A phenylalanine near the N-terminus is the landmark of this site on the DUF7683 domain-containing protein from Gammaproteobacteria. The starting design, a 94-residue minibinder, gathered the side chains of its first helix around that ring.

Target sequence: MIDQEFSVRRFVTEYSNETETLLADYELVAFNLEAFQSALGVSSEDPMFDCYEIGPHHVVFLTQCLAIMPAWDFSRRSYYIEASAV

Starting binder: GKRRRKKLLQRYLRKAARFKKRMQVRKARKILSKMGKVLGKLAILIRRQGDDSDDDDEFNNLISEFEDLMDKAQEVAKEKGVVIDDDDDDDDDD

In silico complex, binder last:
């Protein structure tokens, strides 16, 4: 609802720890706000327009939400859930 | 009214998205996070206020905070040689 109202799309973003640059983004399929609020420990009122760091313990949950899975490498890369208006 | 405030929020969401697309470094993420928090608070406030326009102080404070963050974002973009094409977003007809 809120994403459709404000034309927001949601992504996993992948950054190199070495260069600190964006390497890729992966659009989430079927973003469920309540599920992501629970998984990331944020308020049920929060529309999640912030950037949220992904840790290894989030990977199983995110497997259900991505059509194209990052080659997770938490030792050399950092991952975030981000919202972007179109 | 509520419709005008929703249009403003969508405009600000687009400004943040343009900054994000232009700035792909970790330093920019810190400013983006602060912007995202302010935009989230604006969205909550707009949904709670409905058609009641008596509570403008909190809304105006959040607007001011976002504009300050946008000024900082433009400063960071200058340091990286990146142009953010959003300087003239004040052309309201009213």
């Amino acid at each position: 609802m809120i994403d459709q109202e404000f034309s927001v799309r949601r992504f996993v973003t992948e950054y190199s720890n070495e260069t600190e640059t964006l390497l890729a983004d992966y659009e989430l399929v079927a973003f469920n706000l309540e599920a992501f609020q629970s998984a990331l420990g944020v308020s049920s009122e929060d529309p999640m327009f912030d950037c949220y760091e992904i840790g290894p313990h989030h990977v199983v949950f995110l497997t259900q939400c991505l059509a194209i899975m990052p080659a997770w490498d938490f030792s050399r890369r950092s991952y975030y859930i981000e919202a972007s208006a179109v | 009214g509520k419709r005008r405030r929703k249009k403003l929020l969508q405009r600000y969401l687009r400004k943040a998205a343009r900054f994000k697309k232009r700035m792909q470094v970790r330093k920019a993420r810190k400013i983006l996070s602060k912007m995202g928090k302010v935009l989230g608070k604006l969205a909550i406030l707009i949904r709670r206020q409905g058609d009641d326009s008596d509570d403008d102080d909190e809304f105006n404070n959040l607007i001011s905070e976002f504009e300050d963050l946008m000024d900082k974002a433009q400063e960071v973009a200058k340091e990286k040689g990146v142009v953010i094409d959003d300087d003239d977003d004040d052309d309201d007809d009213d």

All structures and binding effects described here were computed, and it would take experiments to confirm them.

In the starting model, the ring, target Phe6, lay against binder Lys6, Leu9, Gln10 and Leu13. Further along helix 1, Lys20 formed a salt bridge with target Glu82. Binder Gln24, in the following loop, and Arg26, early in helix 2, made backbone hydrogen bonds with target Leu22 and Glu20 respectively. Helix 2 then ran past target Tyr80 and along the target loop spanning Glu45 to Cys51. Each trial made an edit to the incumbent, the best binder design up to that point.

The first trial set Asp87Ala against the starting design, and the two were predicted to bind about the same. Binder position 87 lay in a loop near the C-terminus, where neither aspartate nor alanine kept any lasting contact with the target. The edit was not retained.

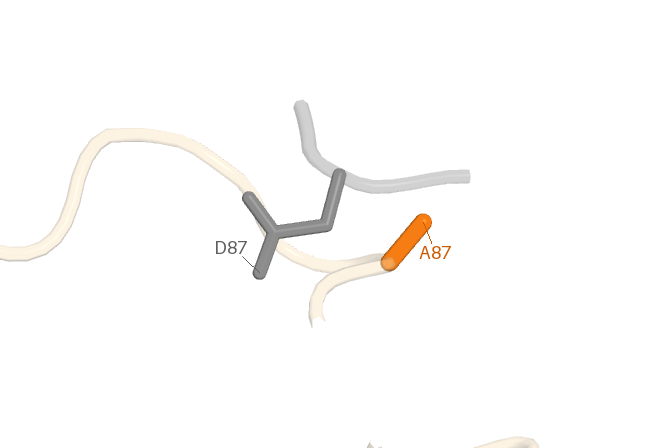
Asp87Ala, with the old side chain in gray and the new in orange; target residues, blue in these close-ups, are too distant to appear here. Each close-up shows one of several predicted models, with close polar atoms joined by dashes; some don't hold up in repeat predictions, and the text doesn't count them.

Gly36Asn, if tested, would be expected to come out behind the incumbent, and it was dropped. This helix 2 glycine had only grazed target Phe49 and Asp50. Asparagine rested against Phe49 and hydrogen-bonded to its backbone, and binder Ala43 and Arg47 also gained contacts. Helix 1, however, lost contacts with target Phe6, Ala83 and Ala85, suggesting that a side chain at position 36 tilted the binder out of its seat.

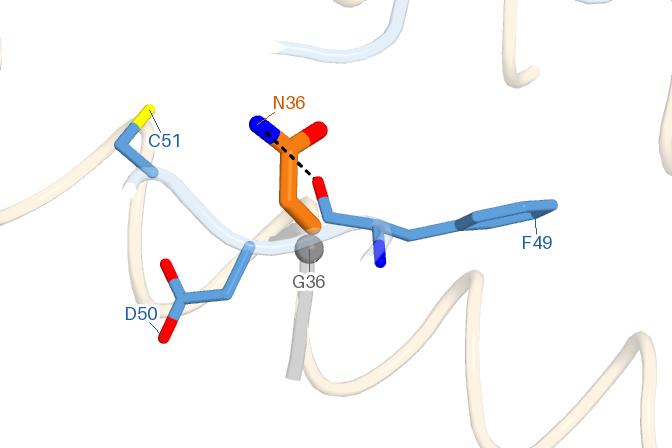
Gly36Asn beside target Phe49, Asp50 and Cys51.

Under Ser64Asn, computed affinity held about steady, and the incumbent stayed. The position lay on helix 3, and neither of these polar side chains engaged the target.

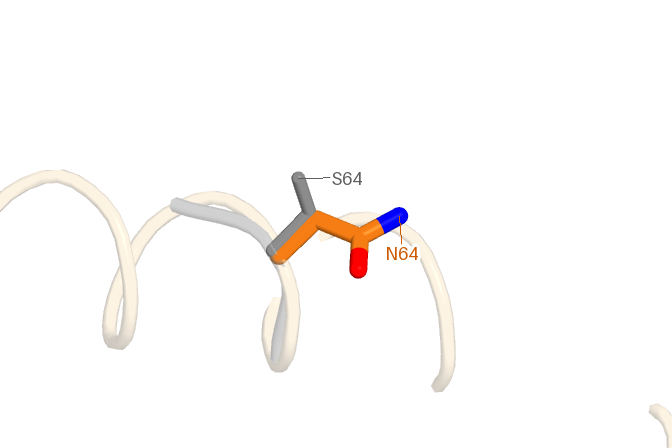
Ser64Asn, with no target residue near enough to draw.

Ala43Tyr seemed to help predicted binding, and the variant became the incumbent. From helix 2, alanine had scarcely reached target Ile2, Pro47 and Phe49. Tyrosine settled against target Ile2, Phe6 and Pro47, while elsewhere binder Arg26 picked up a contact with target Tyr15. The likely reason for the gain was that the ring covered a hydrophobic patch that a methyl group was too small to fill.

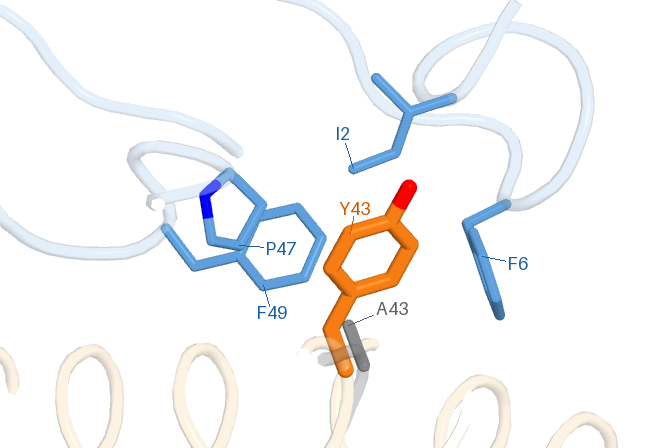
Ala43Tyr among target Ile2, Phe6, Pro47 and Phe49.

Built from that new incumbent, the Val25Thr variant was modelled as neither clearly stronger nor weaker. In the loop between the first two helices, valine and threonine alike only brushed target Tyr15, Glu20 and Thr21. Exchanging a methyl for a hydroxyl brought no new hydrogen bond to the target, and valine remained.

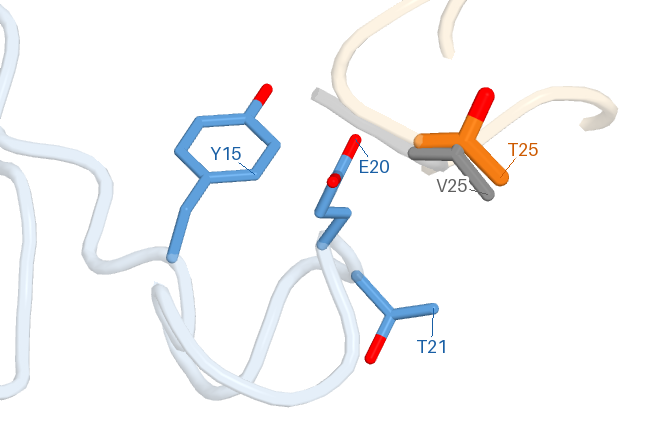
Val25Thr near target Tyr15, Glu20 and Thr21.

Relative to the incumbent, Arg14Tyr left the predicted interaction about as strong as before and was not kept. The helix 1 arginine had skimmed target Ala85 and Val86. Tyrosine made fuller contact with Val86, while binder Arg26 lost its contact with target Tyr15. These changes may have cancelled, or both may have mattered little.

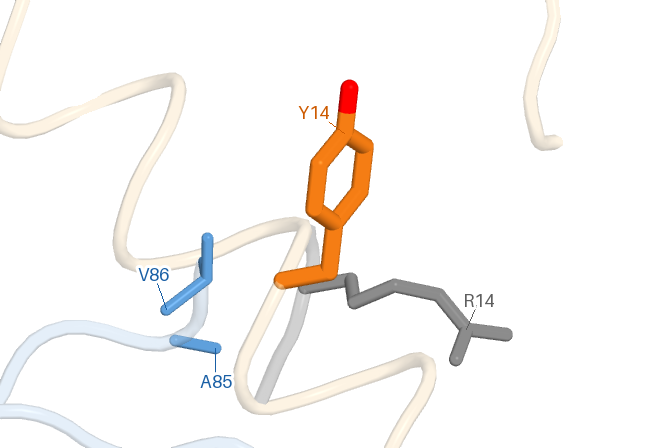
Arg14Tyr alongside target Ala85 and Val86.

Next came Leu13Arg versus the incumbent: the variant was predicted to bind more weakly. On helix 1, leucine had bridged target Phe6 and Phe49. Arginine still touched both, reached target Ala85 and hydrogen-bonded to the backbone of target Ser7, although binder Lys6 came away from Phe6. Placing a charge among those rings probably cost more than the added contacts returned, and leucine stayed.

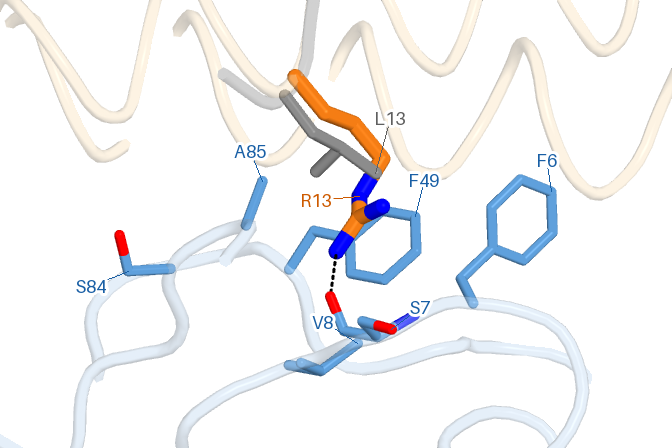
Leu13Arg with target Phe6, Ser7, Val8, Phe49, Ser84 and Ala85.

In a test, Leu32Met would be expected to finish roughly level with the incumbent. This helix 2 leucine made only glancing contact with target Cys51, and the more flexible methionine added an equally faint one with target Tyr15. The edit was set aside.

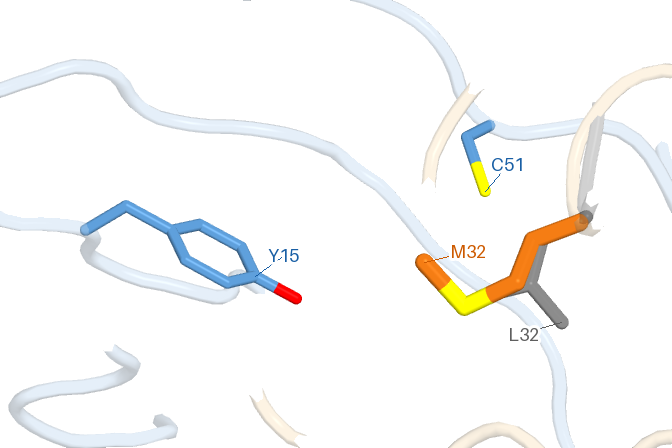
Leu32Met near target Tyr15 and Cys51.

Under Leu13Tyr, predicted affinity fell sharply, and leucine was again retained. Tyrosine kept the contact with target Phe49 but gave up Phe6, lying instead against the target's strand residues Val8, Ala83, Ser84 and Ala85, with a hydrogen bond to the Ser84 backbone. Both replacements tried here were larger and more polar than leucine, and both touched more of the target yet fared worse. A compact, nonpolar fit against the phenylalanines appeared to be what counted.

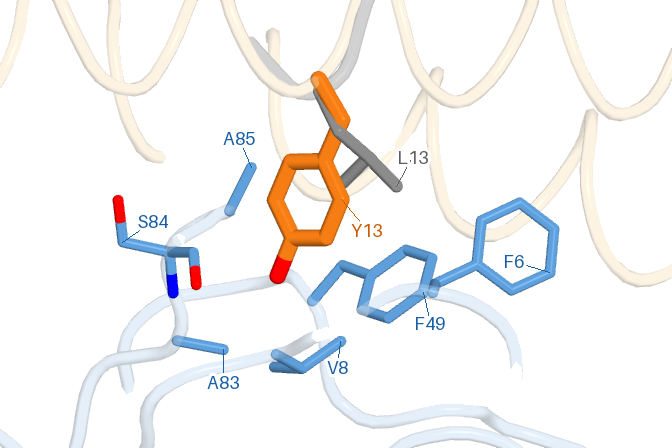
Leu13Tyr with target Phe6, Val8, Phe49, Ala83, Ser84 and Ala85.

Ile44His appeared to hurt computed binding and was rejected. On helix 2, isoleucine had leaned on target Glu45 and Pro47, whereas histidine kept only a light touch on Glu45. Elsewhere, binder Lys6 gained contact with target Glu5, and binder Arg26 lost it with target Tyr15. The flat, polar imidazole was probably a poor substitute for a branched hydrocarbon against the proline ring.

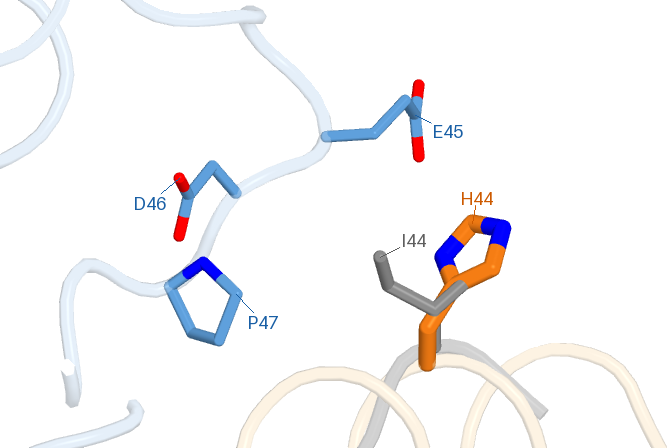
Ile44His beside target Glu45, Asp46 and Pro47.

The Val25Ala variant, made from the same incumbent, was predicted to be about its equal and did not replace it. Alanine still skimmed target Tyr15 and Glu20, losing only valine's faint contact with Thr21. Together with the threonine result, this suggested that the side chain at this loop position contributed little.

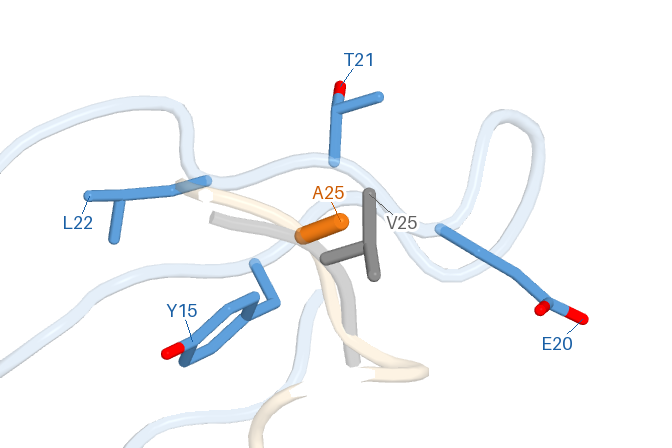
Val25Ala near target Tyr15, Glu20, Thr21 and Leu22.

Compared with the incumbent, Arg26Leu made the modelled interaction stronger, and it was carried forward with Tyr43. Arginine had looked well connected: it lay against target Tyr15, Asn17 and Glu20, hydrogen-bonded to Asn17 and Ser78, and formed a salt bridge with Glu20. Leucine gave up those side-chain bonds, kept the backbone hydrogen bond to Glu20, and nestled against target Tyr15, Glu20 and Tyr80. Polar bonds at a protein surface compete with water, so covering the tyrosine rings with a nonpolar group was plausibly worth more.

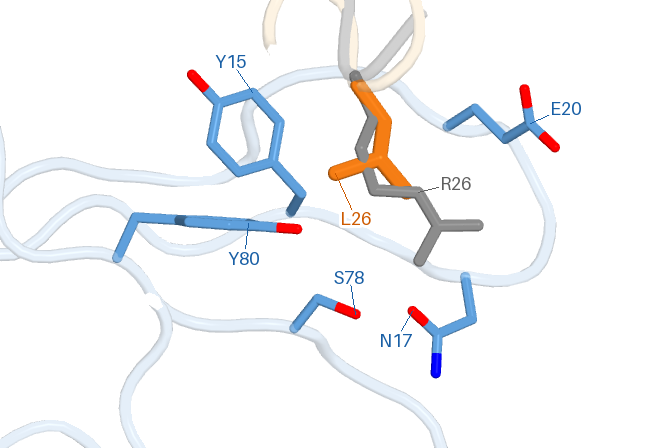
Arg26Leu among target Tyr15, Asn17, Glu20, Ser78 and Tyr80.

Ile44Tyr was then weighed against the updated incumbent, and the variant was computed to bind more weakly. Tyrosine held on to target Glu45 but lost isoleucine's contact with Pro47. Histidine had lost it too, which supported the idea that this spot suited an aliphatic side chain able to meet the proline. Isoleucine was kept.

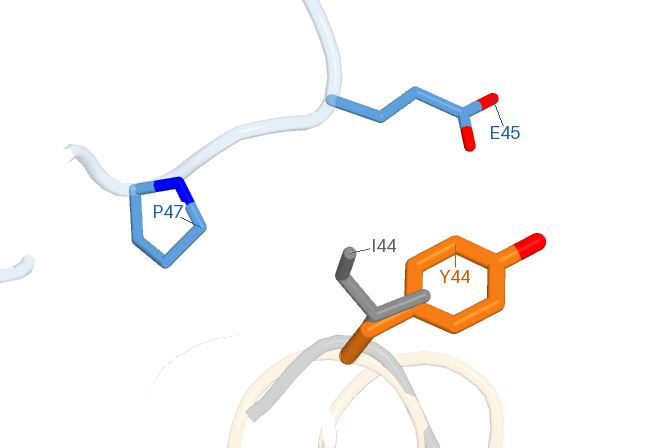
Ile44Tyr beside target Glu45 and Pro47.

If measured, Arg47Asn would be expected to come out about even with the incumbent. Although the position lay on helix 2 next to interface residues, neither arginine nor asparagine held a consistent contact with the target. The edit went no further.

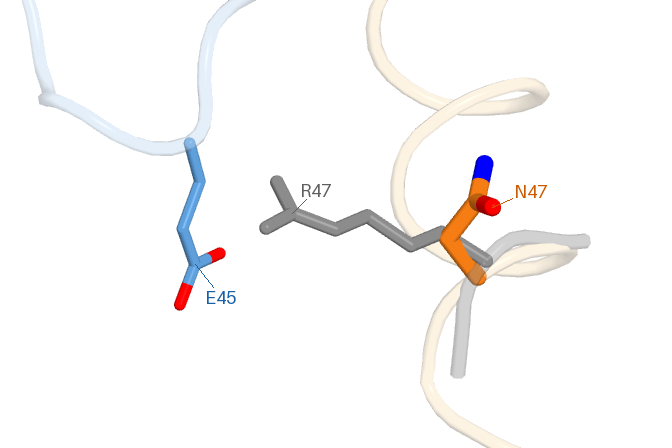
Arg47Asn with target Glu45.

With Tyr43Phe, modelled affinity was essentially unchanged, so tyrosine stayed. Phenylalanine preserved the contacts with target Ile2, Phe6 and Pro47 and also met Phe49. Because this edit removed only the hydroxyl, it pointed to the aromatic ring as the source of the earlier gain over alanine.

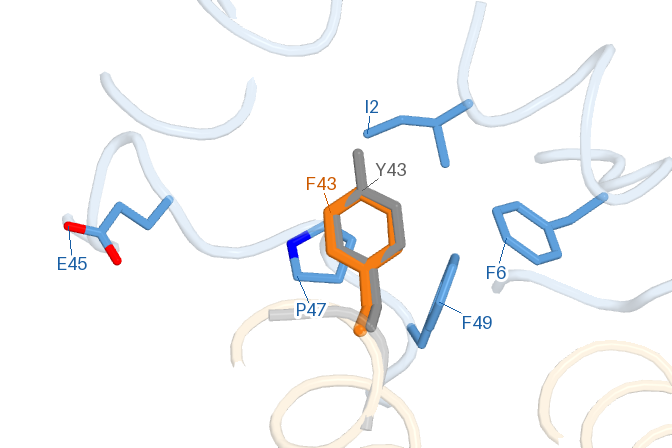
Tyr43Phe among target Ile2, Phe6, Glu45, Pro47 and Phe49.

Gln24Tyr seemed to weaken predicted binding and was discarded. At this binder loop position, both residues rested against target Leu22 and made the same backbone hydrogen bond with it. The contacts did not explain the loss.

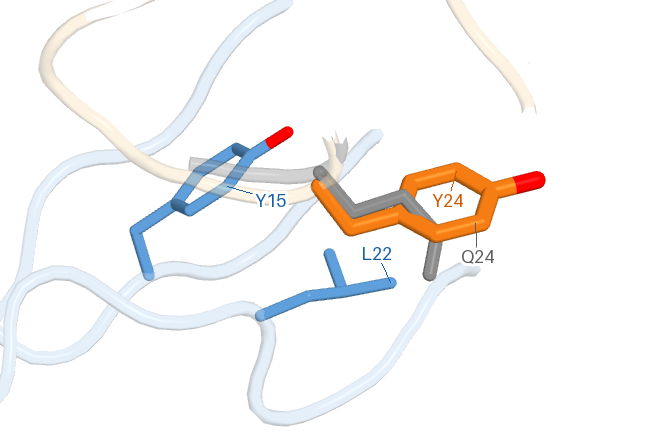
Gln24Tyr near target Tyr15 and Leu22.

The Leu39Tyr variant was built from the incumbent and predicted to be by far the weaker binder. Leucine, on helix 2, had sat against target Phe49. With tyrosine, the binder could not be placed reliably on the target, so there were no new contacts to interpret. The larger, more polar side chain may have crowded the interface or disturbed the binder's own helices. Leucine remained.

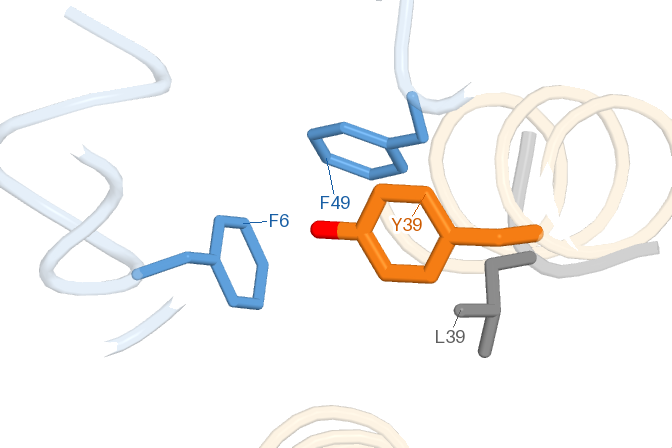
Leu39Tyr laid onto the earlier design's pose, with target Phe6 and Phe49.

Relative to the incumbent, Arg29Leu strengthened the predicted interaction, and it joined Leu26 and Tyr43 in the design. Just before the edit, this helix 2 arginine lay against target Tyr15 and Glu82, with a hydrogen bond to the former and a salt bridge to the latter. Leucine instead pressed against target Tyr15 and Tyr80, the rings already touched by binder Leu26 one turn away. Here too, the tyrosines seemed to favor nonpolar cover over a charged partner.

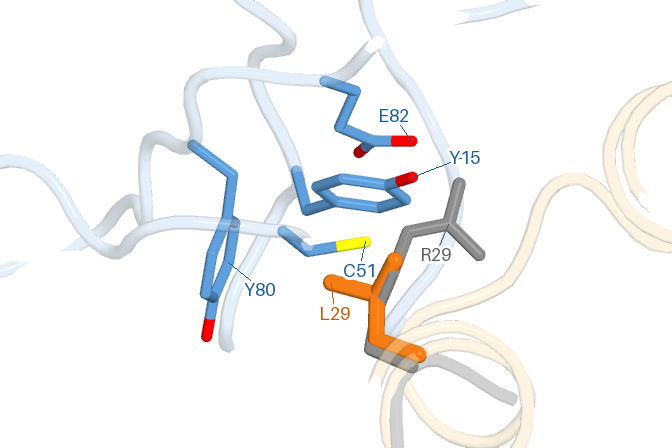
Arg29Leu among target Tyr15, Cys51, Tyr80 and Glu82.

As for Glu58Ala versus that incumbent, the two were predicted to bind much alike. Neither glutamate nor alanine at this helix 3 position made sustained contact with the target, and the edit was not adopted.

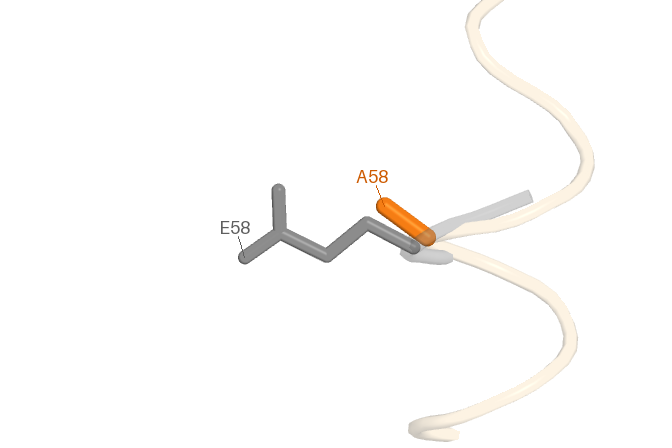
Glu58Ala, with no target residue within drawing range.

The best design overall was Arg26Leu+Arg29Leu+Ala43Tyr. It was predicted to bind far better than the start, and its interface was modelled with confidence.

Final binder: GKRRRKKLLQRYLRKAARFKKRMQVLKALKILSKMGKVLGKLYILIRRQGDDSDDDDEFNNLISEFEDLMDKAQEVAKEKGVVIDDDDDDDDDD

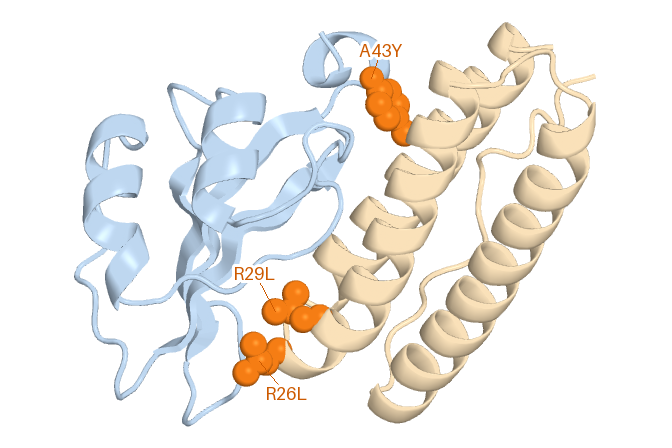
The whole final complex, with the target in pale blue, the binder in pale orange and the side chains changed by Arg26Leu+Arg29Leu+Ala43Tyr as orange spheres.

Taken together, the predictions favored well-fitted nonpolar side chains on two patches of the target. On the patch formed by Ile2, Phe6, Pro47 and Phe49, that meant an aromatic ring at binder position 43, either tyrosine or phenylalanine, supported by aliphatic Leu13, Leu39 and Ile44. Binder Leu9 and Gln10 also covered Phe6 but were never varied. On the patch formed by target Tyr15 and Tyr80, leucine was favored at binder positions 26 and 29, even at the price of salt bridges.

Polar contacts surrounded these patches in the final model. Binder Lys6, Lys20, Lys37 and Arg48 paired with target Glu5, Glu82, Asp50 and Glu45 respectively, and binder Ser33 hydrogen-bonded to Asp50. These residues complemented the acidic surface, though no trial tested their worth. The backbones of binder positions 24 and 26 held the target loop at Leu22 and Glu20, with glutamine preferred to tyrosine at 24.

The edits tried at binder positions 14, 25, 32, 47, 58, 64 and 87 made little predicted difference. What the predictions argued against was added bulk or polarity where the fit already appeared close: arginine or tyrosine at 13, asparagine in place of Gly36, tyrosine at 39, and histidine or tyrosine at 44. They favored keeping glycine and the aliphatic side chains at those positions, and adding hydrophobic surface at 26, 29 and 43, where the target had rings to meet it.